The target is S-ribosylhomocysteine lyase.

Target sequence: MKKEVTVESFELDHTIVKAPYIRLISEEVGPKGDIITNFDIRLIQPNENAMDTAGLHTIEHLLAKLIRQRIDGLIDCSPFGCRTGFHMIMWGKQDSEKIAQVIKSSLEEIAEGITWEDVPGTTIESCGNYKDHSLHSAKEWAKLILSQGISTDAFERKPI

Starting nanobody, numbered sequentially along the chain: QVQLQESGGGLVQPGGSLRLSCSASGSIFRINTMGWYRQALGKQRELVANIRSRGGAFYIDSVKGRFTISRDNAKNMVYLQMNSLKPEDTAVYFCNADATLPGDPDREYFYWGQGTQVTVSS

Predicted complex (target, then binder):
Amino acid sequence: MKKEVTVESFELDHTIVKAPYIRLISEEVGPKGDIITNFDIRLIQPNENAMDTAGLHTIEHLLAKLIRQRIDGLIDCSPFGCRTGFHMIMWGKQDSEKIAQVIKSSLEEIAEGITWEDVPGTTIESCGNYKDHSLHSAKEWAKLILSQGISTDAFERKPI
Amino acid sequence: QVQLQESGGGLVQPGGSLRLSCSASGSIFRINTMGWYRQALGKQRELVANIRSRGGAFYIDSVKGRFTISRDNAKNMVYLQMNSLKPEDTAVYFCNADATLPGDPDREYFYWGQGTQVTVSS
């Protein structure tokens, strides 16, 4: 068996983490010195629950806008296939505590401020599954996640 | 293109007040949400308050009860009344708007002003 190819999500022991949290996965240095920083934005406790597809999809669209309003350098923030969180990719070195504040502030706006008019990309032209959205579900998830607190550490709770 | 122009920043003592204004101009089909963000030295940009076209406002906890956001849709203006100012409110304040353009009314873009400095110091 070959052990030289590794996928970082497969190397995390999901049974010992305590969501919600922000986890720095890696800092990648490109051949010309550019830095790409990867984060595990884990919102739901793995193997215990998962976001419904409509709520997750609406959160995905909102985070794409809300994160960019708060910090420069976002490349992408895509949901995990298991629907427990997001992979967030950034240009440059990034401070995990700043990222946690950005995510917390974004979820606070989802919970209490966002209306349907604020959700980007909800037409058949702009979205691959435009009917699969729920702002109500997105708000209920945001409230629950915020009530649990977003930790800056994946293994020992340090909520902000 | 949409241009945002802020005004009203300055130096004020703790407990004082300032009123920020922002006008939107240019080629605009619709402005949805307008708001204020701030960035203190060495920190990330944070939302302060925003207001929907129909008047629904959202505030972060640290400014609730001290700051009031309002807008004039006819003039494409947004205002932030800042009372009981504290040193931690010191930052550059940026106006932001979600707007659509006449040629593509279903695609929203967000636009930023250049910022106005607010300094709260004795």

All structures and shifts in binding described here were computed, and none was measured.

The first step was Asp98Ser, in the binder's CDR3, and the model reported essentially unaltered binding. Asp98 had formed a salt bridge with the target's Lys65, whereas serine made no lasting contact. That bridge therefore seemed dispensable in the starting design, which remained the best so far.

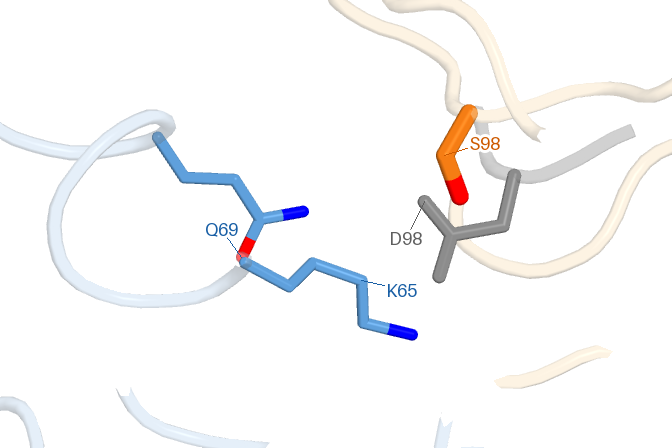
Asp98Ser beside the target's Lys65 and Gln69, with the old side chain gray, the new one orange and target residues blue. The close-ups each come from a single predicted structure, whose polar contacts are dashed; the text follows the consensus of the predictions, so the two can differ.

When Asn32Arg + Arg54Lys went into CDR1 and CDR2, predicted affinity rose. Asn32 had hydrogen-bonded to the backbone of the target's Glu117, which Arg32 only grazed. Arg54 had brushed the same glutamate, and Lys54 had no stable partner. Nearby, the binder's Ser53 gained a hydrogen bond to Glu117, and its Arg52 settled against the target's Thr115. The benefit may have come through these neighbors, though neither change could be credited alone. Both were carried forward.

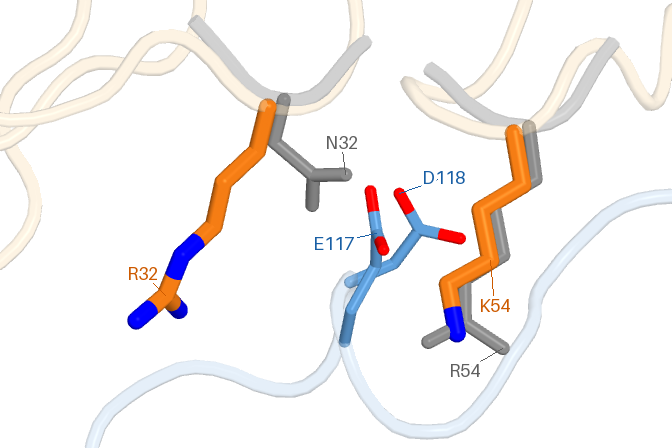
Asn32Arg + Arg54Lys near the target's Glu117 and Asp118.

With Arg52Ser + Phe58Ile in CDR2, the binder was predicted to underperform the best design so far. Arg52 had formed salt bridges with the target's Glu109 and Asp118; serine retained only the hydrogen bond to the backbone of Gly113. Phe58 had lain across the target's Glu108, Glu109, Glu112 and Gly113, while isoleucine reached only Glu109. Lost charge pairing and reduced coverage were both plausible causes, and the pair was dropped.

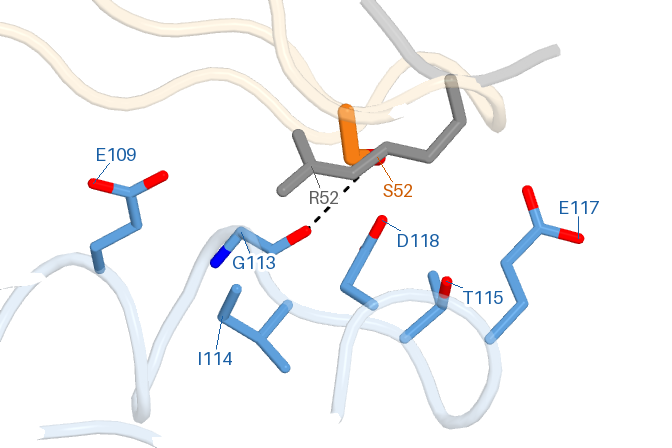
Arg52Ser with the target's Glu109, Gly113, Thr115 and Asp118.

Glu108Leu, in CDR3, left the nanobody a stronger binder in the model. The binder's glutamate had only skimmed the target's Glu117, Val119 and Pro120, whereas leucine rested against Pro120. A proline ring offers a nonpolar surface, so leucine probably suited it better, while also removing a negative charge from an acidic neighborhood. Leu108 joined the best design so far.

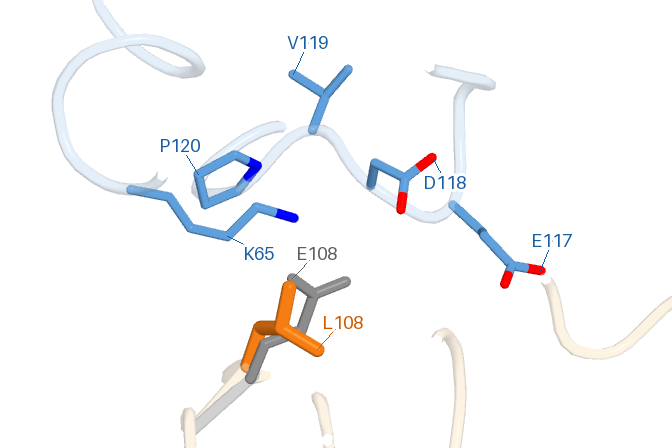
Glu108Leu beside the target's Glu117, Val119 and Pro120.

Asp104Glu, also in CDR3, was expected to lower affinity. Neither side chain held a contact with the target. There were small shifts elsewhere, including the binder's Arg45 leaving the target's Arg70, but the contacts gave no clear explanation. Asp104 stayed in place.

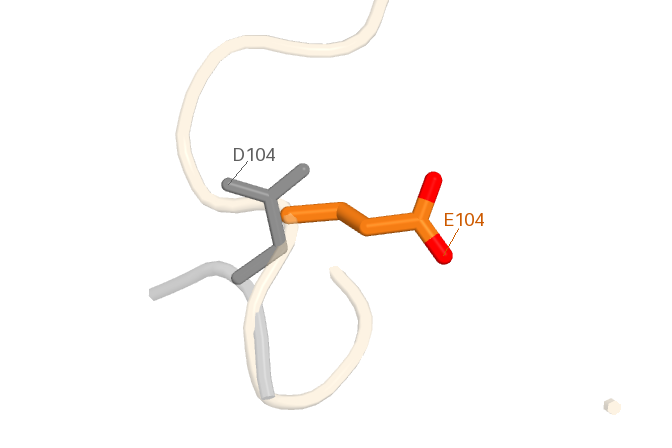
Asp104Glu, with no target residue close enough to be drawn.

The short version for Thr33Asp + Asp98Glu was likely much worse binding. Thr33, in CDR1, had hydrogen-bonded to the target's Glu117 and Asp118. In a shifted pose, Asp33 instead paired with the target's Lys65 and hydrogen-bonded to Gln69, but also sat near the like charges of Glu109 and Asp118. Glu98 preserved the salt bridge to Lys65. Replacing a hydrogen-bond donor with an acid among other acids was a plausible cause, although the two changes were not separated. Neither was kept.

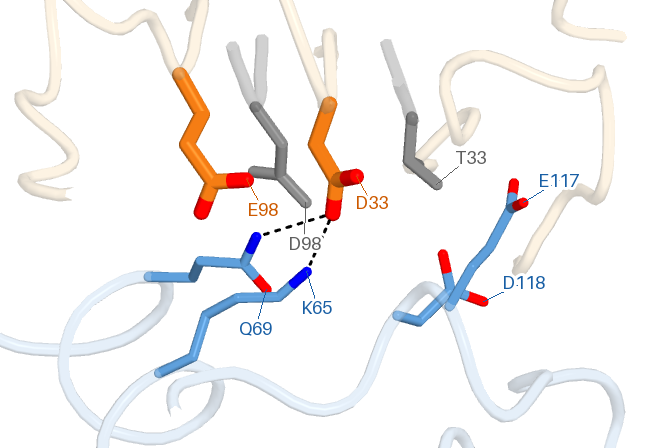
Thr33Asp + Asp98Glu with the target's Lys65, Gln69, Glu117 and Asp118.

For Thr33Ser + Asp98Ser, the model reported severely impaired binding. It could not place the binder reliably, so there were no new contacts to compare with Thr33's hydrogen bonds or Asp98's salt bridge. Since Asp98Ser alone had been tolerated, suspicion fell on position 33, where threonine's methyl group may have helped orient the hydroxyl. However, that earlier test had used a different background. The pair was discarded.

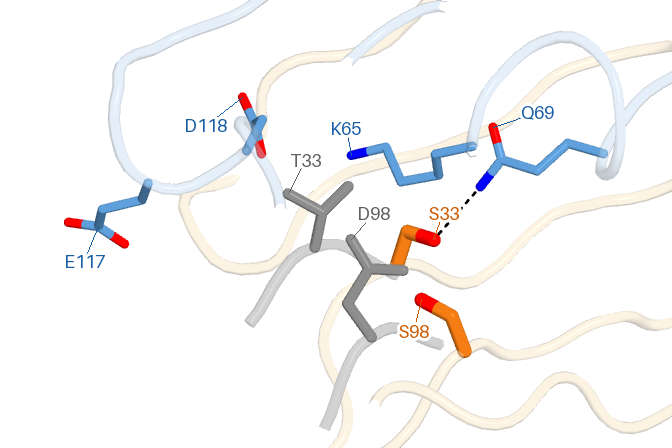
Thr33Ser + Asp98Ser near the target's Lys65, Gln69, Glu117 and Asp118.

When Arg52Tyr was put into CDR2, predicted affinity fell. Tyrosine hydrogen-bonded to the target's Glu109 and lay against Gly113, Ile114 and Asp118, but it could not reproduce arginine's salt bridges to Glu109 and Asp118. A new bridge from the binder's Lys54 to the target's Glu117 did not make up the difference. This single change suggested that the pocket needed positive charge as well as bulk, so Arg52 remained.

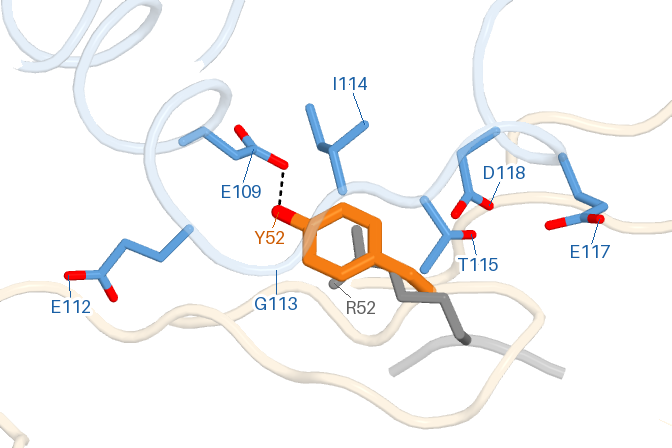
Arg52Tyr among the target's Glu109, Gly113, Ile114 and Asp118.

Carrying Arg32Asn + Leu108Gln, the binder was predicted to trail the best design so far. Arg32 had by now come to rest against the target's Glu117, which the restored asparagine hardly reached. Gln108 exchanged leucine's contact with the target's Pro120 for hydrogen bonds to the backbone of Glu117 and Val119. Polar groups must give up water to form such bonds, so the exchange may have brought little, though either change could have caused the decline. Both were set aside.

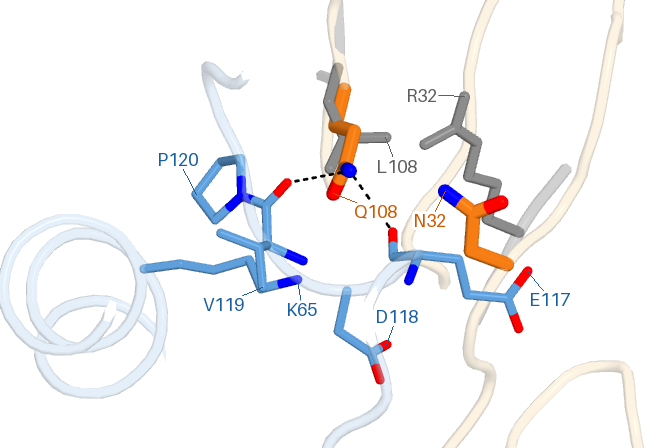
Arg32Asn + Leu108Gln near the target's Glu117, Val119 and Pro120.

Ser53Asn + Asp98Ser left the nanobody a far weaker binder by prediction, and no dependable pose emerged. Ser53, in CDR2, had held the target's Glu117 through both its backbone and its side chain, while Asp98 had paired with Lys65. The larger asparagine may not have fitted that arrangement, but Ser98 could also have been more costly here than at the start. The pair was not retained.

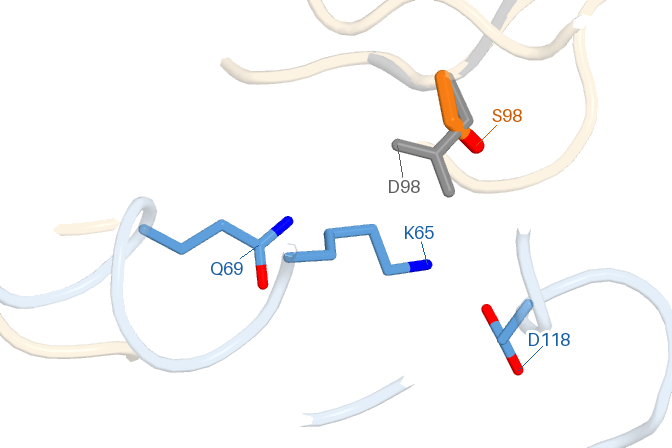
Asp98Ser, laid onto the earlier design's pose, with the target's Lys65, Gln69 and Asp118.

Phe58His + Phe110Gln was expected to reduce affinity. His58 touched the target's Glu109 and Glu112 and hydrogen-bonded to the Glu112 backbone, but lost phenylalanine's reach to the target's Glu108 and Gly113. In CDR3, Phe110 had leaned on the target's Lys65, whereas Gln110 contacted and hydrogen-bonded to Gln69. The binder's Pro102 also gained backbone hydrogen bonds. These polar gains apparently did not repay the loss of the phenyl rings, and both phenylalanines stayed.

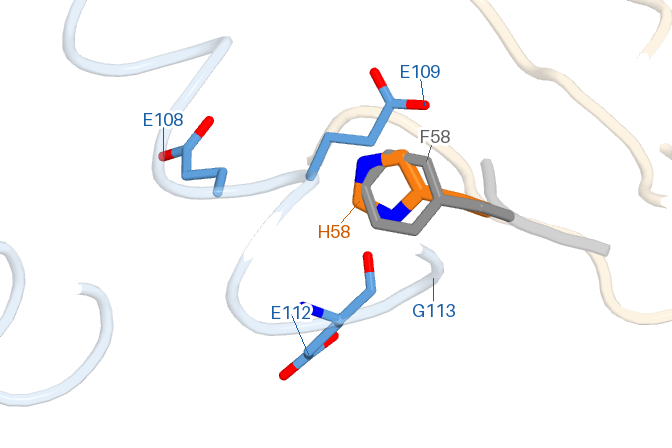
Phe58His against the target's Glu108, Glu109, Glu112 and Gly113.

In brief, Arg32Glu + Ser53Val likely meant far worse binding. Glu32 scarcely met the target's Glu117, where arginine had rested, and brought a like charge toward it. Val53 had no hydroxyl and lost serine's hydrogen bonds to that same residue. The binder's Leu108 also came away from the target's Pro120. Both changes plausibly loosened the hold on this acidic stretch, and neither was adopted.

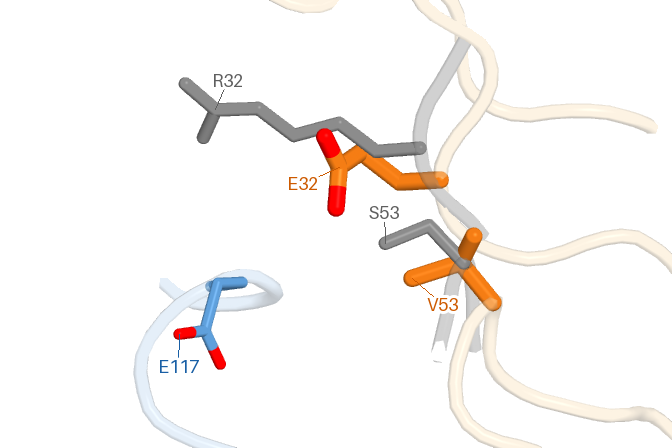
Arg32Glu + Ser53Val beside the target's Glu117.

The model's result for Phe58Glu + Asp98Trp was greatly impaired binding, with no trustworthy placement of the binder. In the earlier pose, Glu58 would have faced the target's glutamates that phenylalanine had covered, and bulky Trp98 would have replaced the partner of the target's Lys65. Repulsion and crowding were reasonable guesses, but no new contacts were available to check them. The pair was dropped.

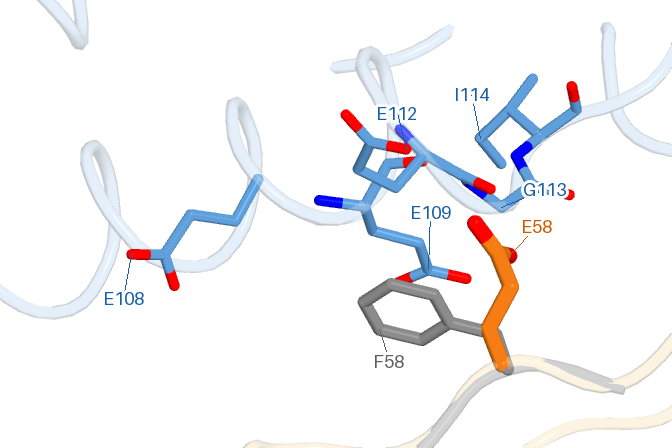
Phe58Glu, laid onto the earlier design's pose, near the target's Glu108, Glu109, Glu112 and Gly113.

When Asp98Thr + Asp104Glu went into CDR3, predicted affinity increased. Asp98 had paired with the target's Lys65 but also sat close to the negative charge of Asp118. Threonine kept a hydrogen bond to Lys65 without that repulsion, whereas serine in the first step had lost the contact altogether. Glu104 still had no partner and had been unfavorable alone. Thr98 was thus the likelier contributor, although it was never tested by itself. Both changes were carried forward.

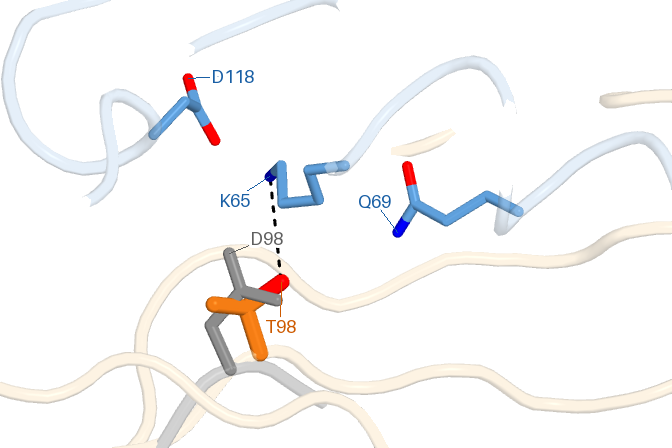
Asp98Thr with the target's Lys65, Gln69 and Asp118.

With Ser53Phe + Phe110Met included, the binder was predicted to fall far behind the best design so far. Met110 lay against the target's Lys65, Arg68 and Gln69, as phenylalanine had in that design. Phe53, however, lost serine's hydrogen bonds to the target's Glu117 and only grazed it, and the binder's Arg32 and Thr33 let go of Glu117 too. This pointed to the bulky ring at position 53 as the disturbance, without clearing methionine. Neither change was kept.

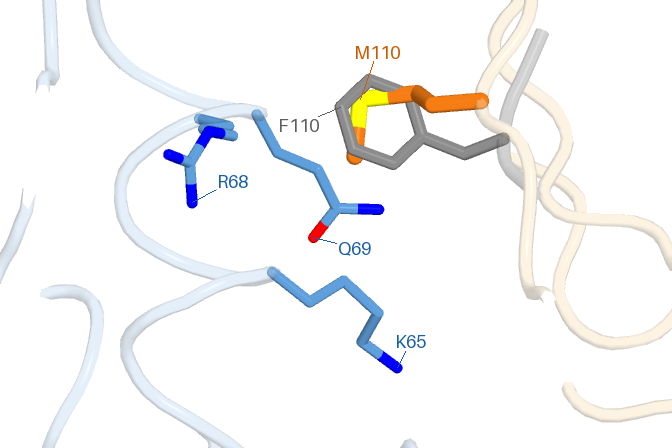
Phe110Met against the target's Lys65, Arg68 and Gln69.

The best design overall combined Asn32Arg + Arg54Lys + Asp98Thr + Asp104Glu + Glu108Leu. It was predicted to bind far better than the starting nanobody, with a confidently modelled interface.

Final sequence: QVQLQESGGGLVQPGGSLRLSCSASGSIFRIRTMGWYRQALGKQRELVANIRSKGGAFYIDSVKGRFTISRDNAKNMVYLQMNSLKPEDTAVYFCNATATLPGEPDRLYFYWGQGTQVTVSS

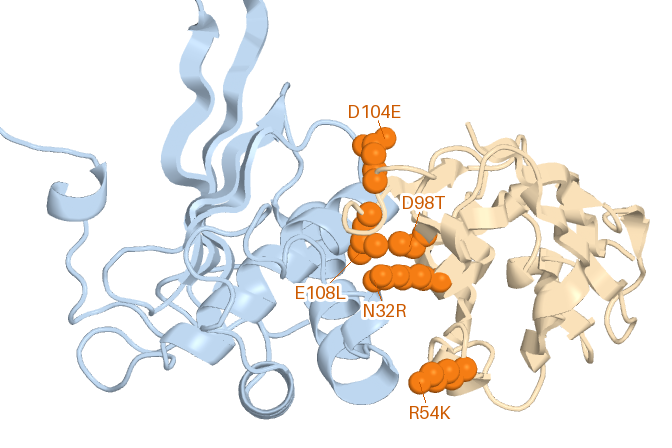
The whole final complex, with the target pale blue, the binder pale orange and side chains that differ from the start as orange spheres.

On the target's acidic stretch from Glu108 to Asp118, the predictions favored positive charge and small hydrogen-bond donors. The binder's Arg52 bridged Glu109 and Asp118, while Thr33 and Ser53 held Glu117, with Arg32 alongside. Nonpolar side chains were favored next to this core, with Phe58 across the target's helix around Glu109 and Glu112, and Leu108 on the target's Pro120.

Around the target's Lys65, Arg68 and Gln69, the preferred design offered the ring of Phe110 and a neutral hydrogen bond from Thr98. The binder's framework residues Tyr37, Gln44, Arg45 and Trp112 also contributed contacts, but were never varied.

The predictions argued against removing the charge at binder position 52, placing acids at 32, 33 or 58, enlarging Ser53, replacing Thr33, or trading nonpolar contacts for extra hydrogen bonds. The preferences for Arg52 and Leu108 rested on single changes, while the others came from paired changes and were less certain.